Side-chain replacements in a nanobody designed against Cyclin-G1

The starting design is a nanobody set against a mostly helical surface of Cyclin-G1 from Laurasiatheria.

Target sequence: MTARLRDFAVKDLLSLTQFFGFNTETFSLAVNLLDRVLSKMKVQPRHLGCVGLSCFYLAVKSVEEERTVPLASDLIRISQYRFTVSDLMRMVKIVLDKVCWKVKATTAFQFLQLIIHSFKRTYHLKGGIALILKD

Starting nanobody: QVQLVESGGGLVQAGGSLRLSCAASGFTVSTAFMHWYRQAPGKEREWVAAISGTGGTTHYADSVKGRFTISRDNAKNTVYLQMNSLKPEDTAVYYCNVLVPRGRSSIEDYWGQGTQVTVSS

In silico complex, binder last:
């Protein structure tokens, strides 16, 4: 993959980030994912749009609030690429495989620990009555 | 409120050139995704060109690639479509389109009224 094609894709990620008003962390993560995928597989120029959008989608889901995650169909409509939502989701799985499912493993672990501590605090405050709540 | 006003259409001989303008108000073109579409008589509306937001990347349908150029002037809040080497099959009503975010996760389309381009052989 040439540096020029990679830089074109990064400009598109920036445009998408600013369009939705997402955090700079989202942009940085999307670029990081793109570069990691490009280091681990050959990507034909015609597929770069789908790869880039897949990295963006993962970054948004990892960083942004669930309620602000755009519909996959809307991302495709904005980008004017001729691939389906199914194509995009297949590419998302390929990206995850190439990054060994380590998008934000530390952050996910930190969230799980926070949830566990919330259960312990609730149990402690309720005088020993144990309720296991799944969130 | 979002408004788009196209201009610059007309009658031109095959091989000629036209520049279409899309004057925008109610939003800033520099961060918007803006598109040109066209609709020939009896045909469905087809996408022609796009200019992305801040990155400024441009994309074209295969049928116009190398002949049409989308551009923008942020100071005038206007998007252009330079059409060169025009062919009779380019005859259509040309529409400007913008996608803007609405609320947390929705997108709204806005369209201009269109400008007629007629290419005579």
């Amino acid at each position: 993959m040439t540096a020029r094609l990679r830089d074109f894709a990064v400009k598109d990620l920036l445009s998408l980030t600013q369009f939705f008003g997402f955090n700079t962390e989202t942009f940085s993560l999307a670029v990081n994912l793109l570069d990691r995928v490009l280091s681990k597989m050959k990507v034909q120029p015609r597929h770069l749009g789908c790869v880039g959008l897949s990295c963006f989608y993962l970054a948004v889901k990892s960083v942004e609030e669930e309620r602000t995650v755009p519909l996959a169909s809307d991302l495709i409509r904005i980008s004017q690429y001729r691939f389906t939502v199914s194509d995009l989701m297949r590419m998302v799985k390929i990206v995850l495989d190439k990054v060994c499912w380590k998008v934000k493993a530390t952050t996910a672990f930190q969230f799980l620990q926070l949830i566990i501590h919330s259960f312990k605090r609730t149990y402690h405050l309720k005088g020993g009555i144990a309720l296991i709540l799944k969130d | 409120q979002v408004q788009l006003v196209e201009s610059g259409g007309g009658l031109v001989q095959a091989g000629g050139s036209l520049r279409l303008s899309c004057a925008a108000s109610g939003f800033t073109v520099s961060t918007a995704f803006m598109h040109w579409y066209r609709q020939a008589p009896g045909k469905e509306r087809e996408w022609v060109a796009a200019i992305s937001g801040t990155g400024g990347t441009t994309h074209y349908a295969d049928s116009v690639k190398g002949r049409f150029t989308i551009s923008r002037d942020n100071a005038k809040n206007t998007v252009y479509l330079q059409m060169n080497s025009l062919k009779p099959e380019d005859t259509a009503v040309y529409y400007c389109n913008v996608l803007v975010p609405r609320g947390r996760s929705s997108i709204e389309d806005y369209w201009g009224q269109g400008t007629q381009v007629t290419v005579s052989s």

Residues are numbered sequentially along each chain, not by an antibody scheme. The binder's CDR1 rests Phe33 against target Ser15, Leu16, Phe19 and Ile78, while its CDR2 follows the target helix from Phe8 to Gln18. In CDR3, Ile107 meets target Phe19, Phe20 and Asp74, and Asp109 forms a salt bridge with target Arg77. Binder His35, Tyr37 and Trp47 gather around the target's loop residue Gln80.

Every structure, gain, loss and tie described here is computed, not measured. Each mutant is built from the running best and compared with it.

1. Q: Is S52G/T57A predicted to improve on the running best? A: No, it is a step backward, and the starting design stays. In CDR2, Thr57 lies against target Phe8, Lys11 and Asp12 and hydrogen-bonds to Asp12. Alanine has no hydroxyl and only grazes Lys11 and Asp12. Binder position 52 makes faint contact as either serine or glycine. The lost threonine contacts are a plausible cause, though the two replacements are not separated.

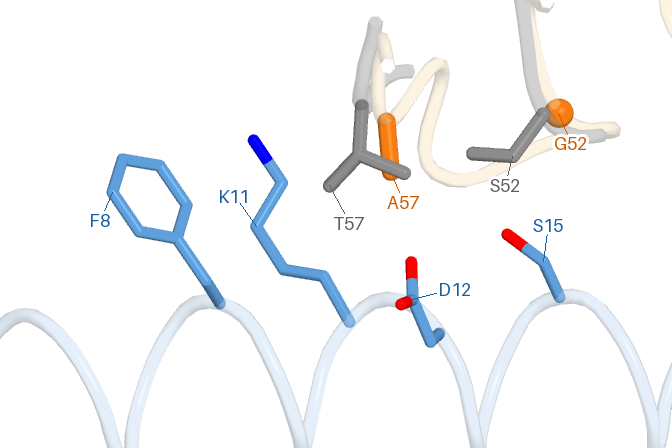
S52G/T57A near target Phe8, Lys11, Asp12 and Ser15, with old side chains in gray, new ones in orange and target residues in blue. The close-ups each come from a single predicted structure, whose polar contacts are dashed; the text counts only contacts that most of the models share.

2. Q: Is S105G worth making? A: Probably, yes. A gain in binding is predicted, and this becomes the running best. Ser105 in CDR3 leans on target Thr68, whereas glycine just brushes Phe20, Thr68, Pro70, Leu71 and Asp74. Binder Arg104 also leaves target Thr68. These lighter contacts do not explain the gain, but glycine's small size and flexible backbone may let the loop settle more comfortably.

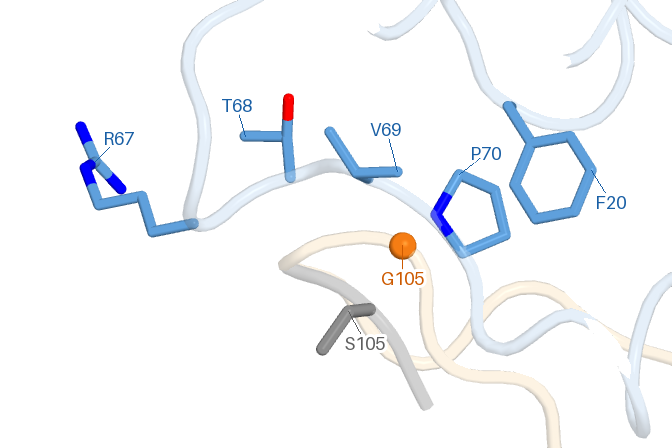
S105G beside target Phe20, Arg67, Thr68 and Pro70.

3. Q: Would H35L be a step backward for this binder? A: No, the prediction is more like standing still, so His35 stays. In the running best, this CDR1 histidine only skims target Arg77 and Ile78. Leucine rests against target Gln80, and binder Ser52 gains a hydrogen bond to target Ser15. The position seems to accept a nonpolar side chain without profiting from it.

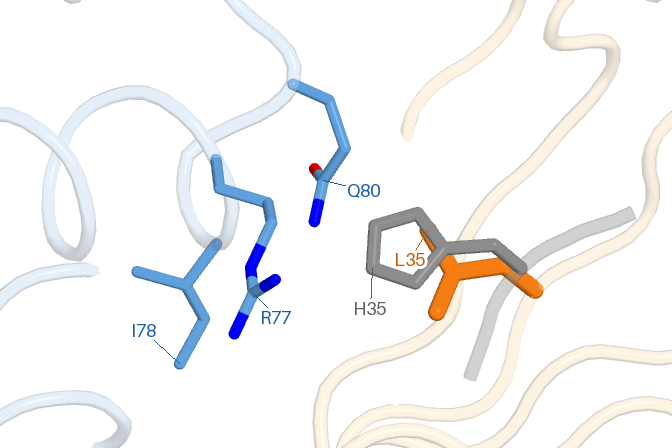
H35L near target Arg77, Ile78 and Gln80.

4. Q: How does L99I/P101L affect recognition of the target? A: Predicted recognition looks essentially the same, and the pair is not kept. In CDR3, isoleucine at 99 retains leucine's contacts with target Arg77 and Ile78 but gives up Phe19. Leucine at 101 retains proline's contact with target Phe19 and adds Phe20. Binder His35 gains a hydrogen bond to the backbone of target Ile78. Either both replacements matter little or their effects cancel.

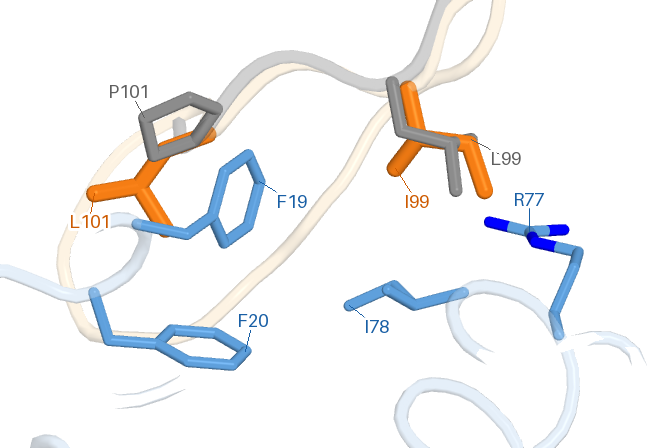
L99I/P101L with target Phe19, Phe20, Arg77 and Ile78.

5. Q: Is G105W a gain or a loss for binding? A: Seemingly a large loss, by the prediction, so Gly105 stays. The mutant cannot be placed on the target reliably, leaving no new contacts to read. Glycine sits close to target Thr68, Pro70 and Leu71, where there is probably no room for tryptophan. This fits glycine also doing better than serine.

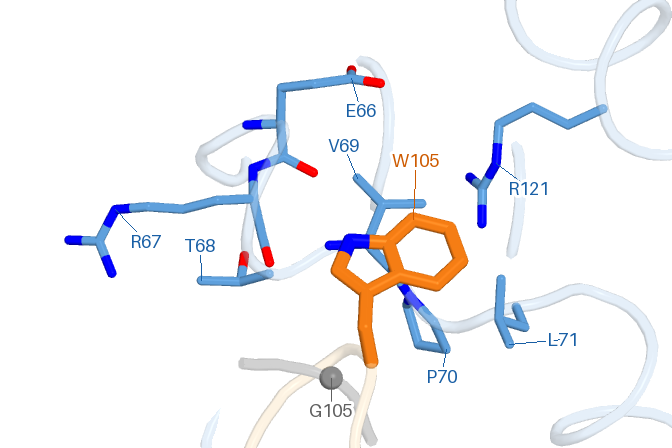
G105W laid onto the earlier design's pose, near target Arg67, Thr68, Pro70 and Leu71.

6. Q: Is G55V/D109E predicted to beat the running best? A: Yes, it is an improvement, and both replacements are carried forward. In CDR2, Gly55 makes a backbone hydrogen bond to target Ser15. Valine trades this for contact with target Lys11 and Leu14, whose hydrocarbon portions suit it. In CDR3, the longer glutamate preserves the salt bridge to target Arg77. Binder Thr57 stops lying against target Phe8 and Asp12 but keeps its hydrogen bond. Either replacement, or both, could supply the gain.

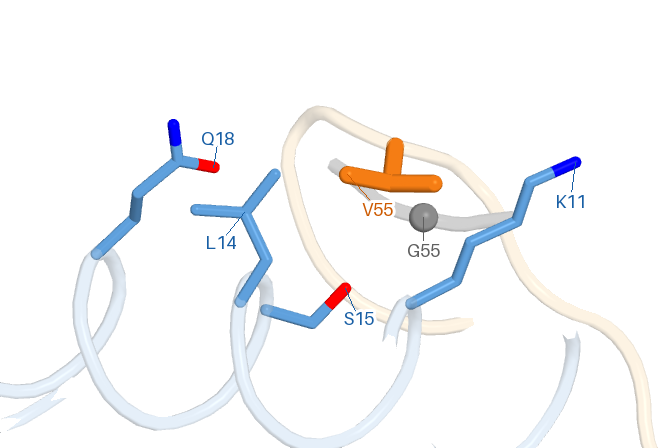
G55V beside target Lys11, Leu14, Ser15 and Gln18.

7. Q: What about T57I: is it worthwhile? A: Probably not; binding is predicted to fall, and Thr57 stays. Isoleucine keeps the contact with target Lys11 and reaches Phe8, but cannot hydrogen-bond to Asp12. Since both side chains branch at the beta carbon, the missing hydroxyl is the likelier problem.

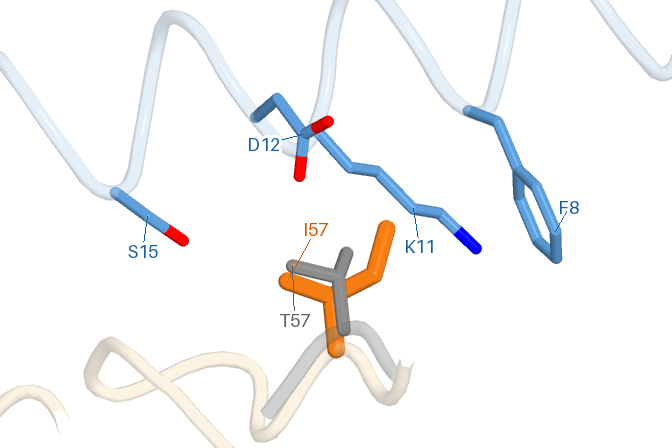
T57I among target Phe8, Lys11, Asp12 and Ser15.

8. Q: Would I107T set this binder back? A: Yes, predicted binding worsens sharply, so Ile107 stays. This CDR3 isoleucine nestles against target Phe19, Phe20, Asp74 and Arg77. Threonine loses Arg77, keeps the others and adds a hydrogen bond to Asp74. That bond apparently cannot repay the cost of a smaller, more polar side chain beside aromatic rings.

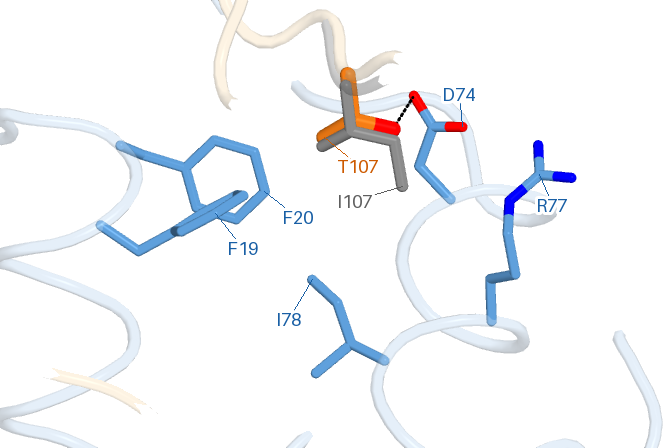
I107T with target Phe19, Phe20, Asp74 and Arg77.

9. Q: What does T57Y do to recognition of the target? A: Recognition is predicted to suffer, and the running best is unchanged. Tyrosine meets target Phe8 but loses threonine's contact with Lys11 and its hydrogen bond to Asp12. Its own hydroxyl probably sits too far out along the side chain. Mutants with alanine, isoleucine or tyrosine here all lack that bond, and all fare worse.

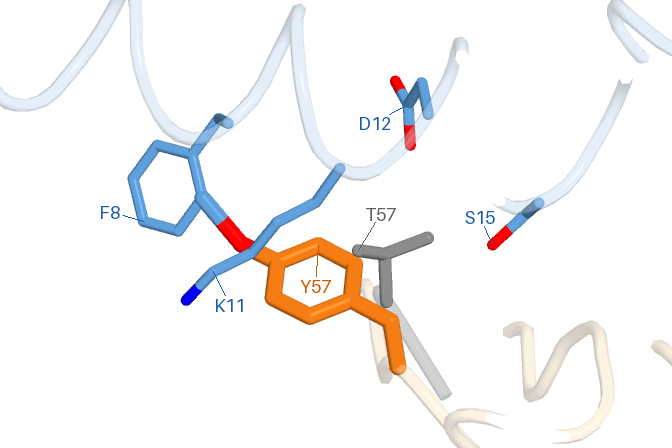
T57Y near target Phe8, Lys11 and Asp12.

10. Q: Does A32R/F33L help or hurt binding? A: The prediction is a heavy loss, and neither replacement is kept. No trustworthy bound arrangement emerges. In the running best, CDR1's Ala32 just grazes target Phe19, while Phe33 covers target Ser15, Leu16, Phe19 and Ile78. Arginine brings bulk and charge beside this largely nonpolar patch, and leucine removes an aromatic ring, so either could be at fault.

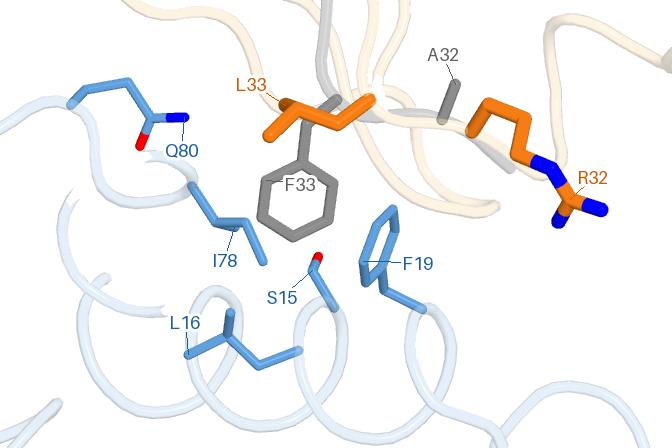
A32R/F33L near target Ser15, Leu16, Phe19 and Ile78.

11. Q: Is F33L/R104H expected to improve on the running best? A: No, it is a step backward and is dropped. Leucine at 33 still reaches target Phe19 and Ile78 but loses Ser15 and Leu16. In CDR3, histidine replaces an arginine lying near the like-charged target Arg67, and makes only slight contact with Arg67 and Thr68. Easing that repulsion ought to help, which casts suspicion on F33L without isolating it.

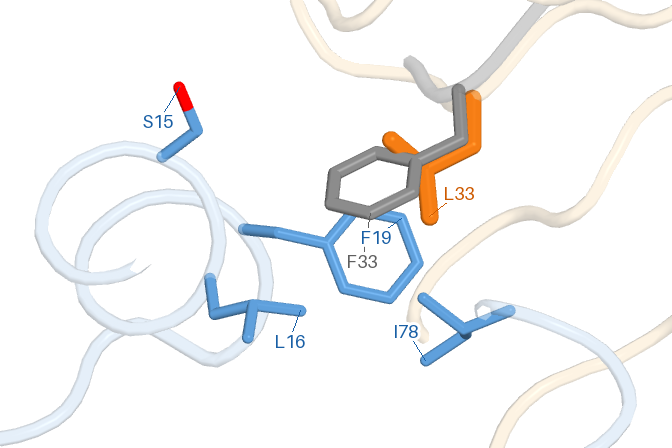
F33L beside target Ser15, Leu16, Phe19 and Ile78.

12. Q: Is L99A/P101Y worth adopting? A: Probably not, as weaker binding is predicted; the running best stands. Alanine at 99 still touches target Ile78, and tyrosine at 101 extends proline's contact with target Phe19 to Phe20. However, binder Phe33 loses target Ile78. Shrinking one side chain while enlarging its neighbour may unsettle this hydrophobic cluster.

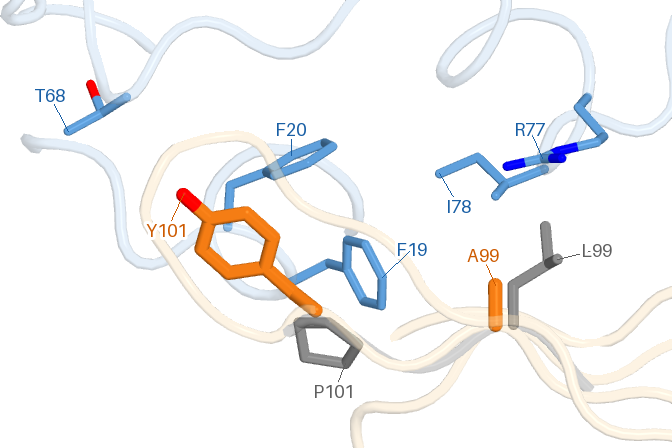
L99A/P101Y with target Phe19, Phe20, Arg77 and Ile78.

13. Q: Would L99I be a step backward? A: No, it is a predicted step forward and becomes the running best. Leucine here contacts target Ile78, while isoleucine also reaches Arg77, perhaps because it branches closer to the backbone. Binder Thr57 regains target Phe8. P101L may have masked this benefit in mutant 4, although that mutant also lacked G55V/D109E.

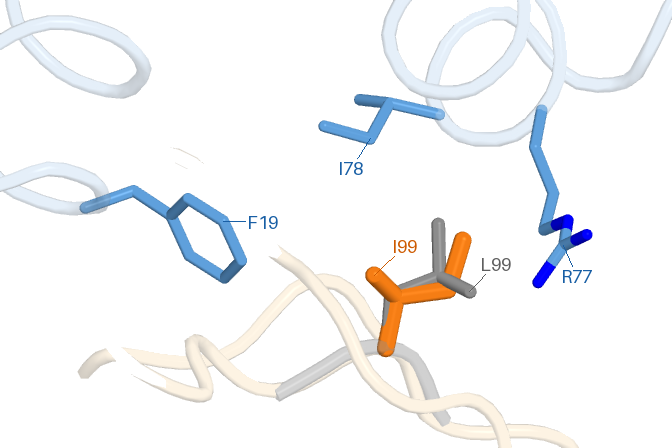
L99I near target Phe19, Arg77 and Ile78.

14. Q: How does recognition respond to P101Y/E109Y? A: It suffers badly in the prediction, so the pair is discarded. Tyrosine at 101 spreads beyond target Phe19 to Phe20, Asp74 and Ile78, while tyrosine at 109 reduces the salt bridge with target Arg77 to a hydrogen bond. Binder Arg104 and Gly105 gain hydrogen bonds to the target, but binder His35 loses its bond to target Gln80, and binder Trp47 and Ile99 part from target Arg82 and Arg77, respectively. The new contacts seem poor compensation for the lost charge pair and the shifted interface.

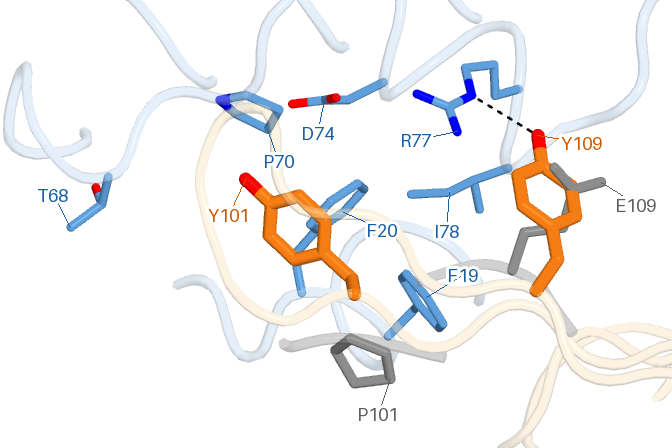
P101Y/E109Y among target Phe19, Phe20, Asp74, Arg77 and Ile78.

15. Q: Is P101E a gain or a loss for binding? A: Seemingly a severe loss, as computed, and Pro101 stays. The mutant has no dependable pose on the target. Proline rests against target Phe19 and restricts the CDR3 backbone. Glutamate lifts that restriction and would put a charge beside an aromatic surface; either effect could be responsible.

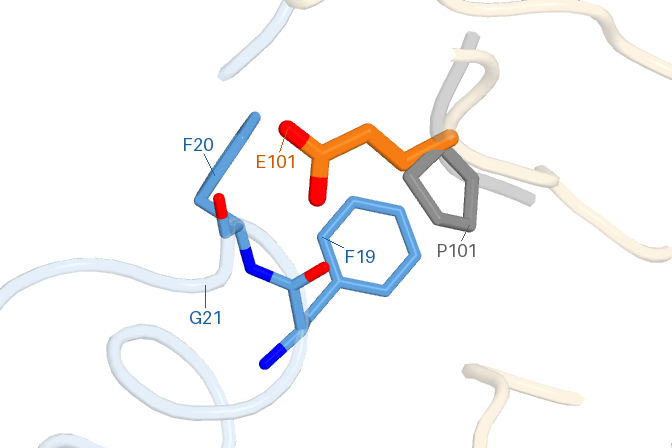
P101E laid onto the earlier design's pose, near target Phe19, Phe20 and Gly21.

16. Q: Is P101L/I107L predicted to surpass the running best? A: No, it is a long step backward and is not kept. Leucine at 101 again adds target Phe20, but leucine at 107 loses Phe20 and Arg77 while retaining Phe19, Asp74 and Ile78. Binder His59 takes up a hydrogen bond to target Gln80 as binder His35 loses one, and binder Glu109's salt bridge breaks. Because P101L was tolerated in the neutral mutant 4, isoleucine's shape at 107 may be the main loss, though this pair cannot prove it.

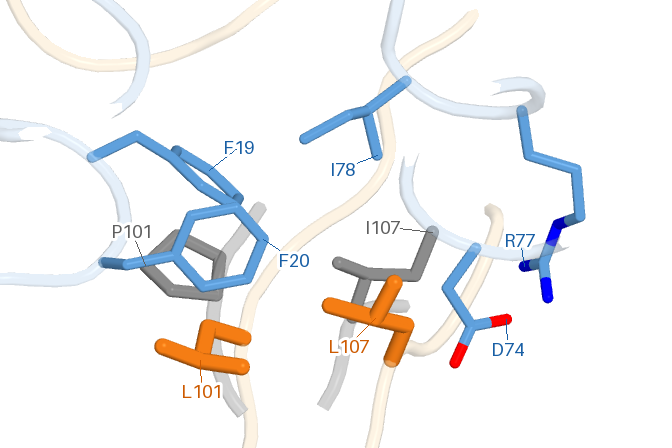
P101L/I107L with target Phe19, Phe20, Asp74, Arg77 and Ile78.

17. Q: Is F33P worth making? A: Probably not; binding is predicted to fall steeply, and Phe33 stays. Proline holds on to target Phe19 but abandons Ser15, Leu16 and Ile78. Binder Ser52, Thr54 and His59 gain contacts with target Ser15, Gln18 and Gln80, respectively, and binder Arg104 moves away from target Arg67, but binder His35 loses its hydrogen bond to target Gln80. As with leucine, the smaller side chain seems unable to span the patch, and proline may also distort CDR1.

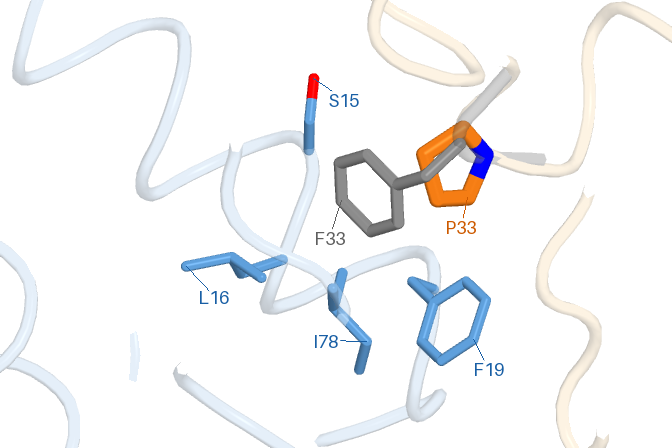
F33P near target Ser15, Leu16, Phe19 and Ile78.

The best design overall is mutant 13, which carries G55V/L99I/S105G/D109E. It is predicted to bind far better than the starting design, and its interface is modelled with confidence.

Final sequence: QVQLVESGGGLVQAGGSLRLSCAASGFTVSTAFMHWYRQAPGKEREWVAAISGTVGTTHYADSVKGRFTISRDNAKNTVYLQMNSLKPEDTAVYYCNVIVPRGRGSIEEYWGQGTQVTVSS

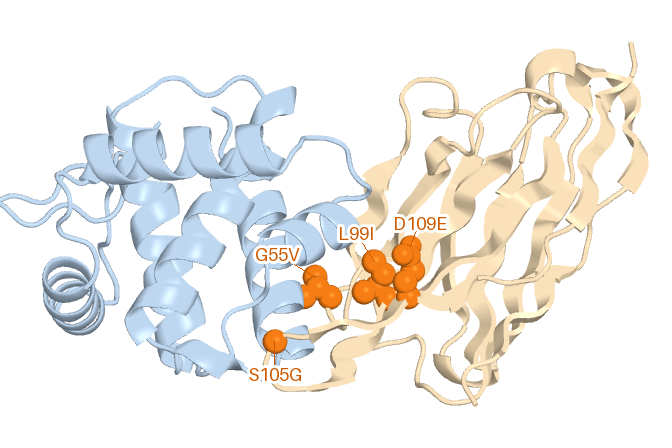
The whole final complex, with the target in pale blue, the binder in pale orange and side chains that differ from the start as orange spheres.

For this target, the predictions favor close nonpolar cover of its Phe19, Phe20 and Ile78. The binder supplies this with an aromatic Phe33, beta-branched isoleucines at 99 and 107, and Pro101. Around that core, they favor a short hydroxyl side chain at binder position 57 for target Asp12, and tiny glycine at 105 near target Thr68. Valine at 55 against target Lys11 and Leu14, and glutamate at 109 paired with target Arg77, are favored together, with their separate shares unknown.

The predictions argue against shrinking binder Phe33, making 107 polar, putting an acid at 101, adding bulk at 105 or giving up the bond from 57 to target Asp12. Less directly, they favor keeping an acid at 109. Extra contacts often fail to pay when these core interactions are disturbed.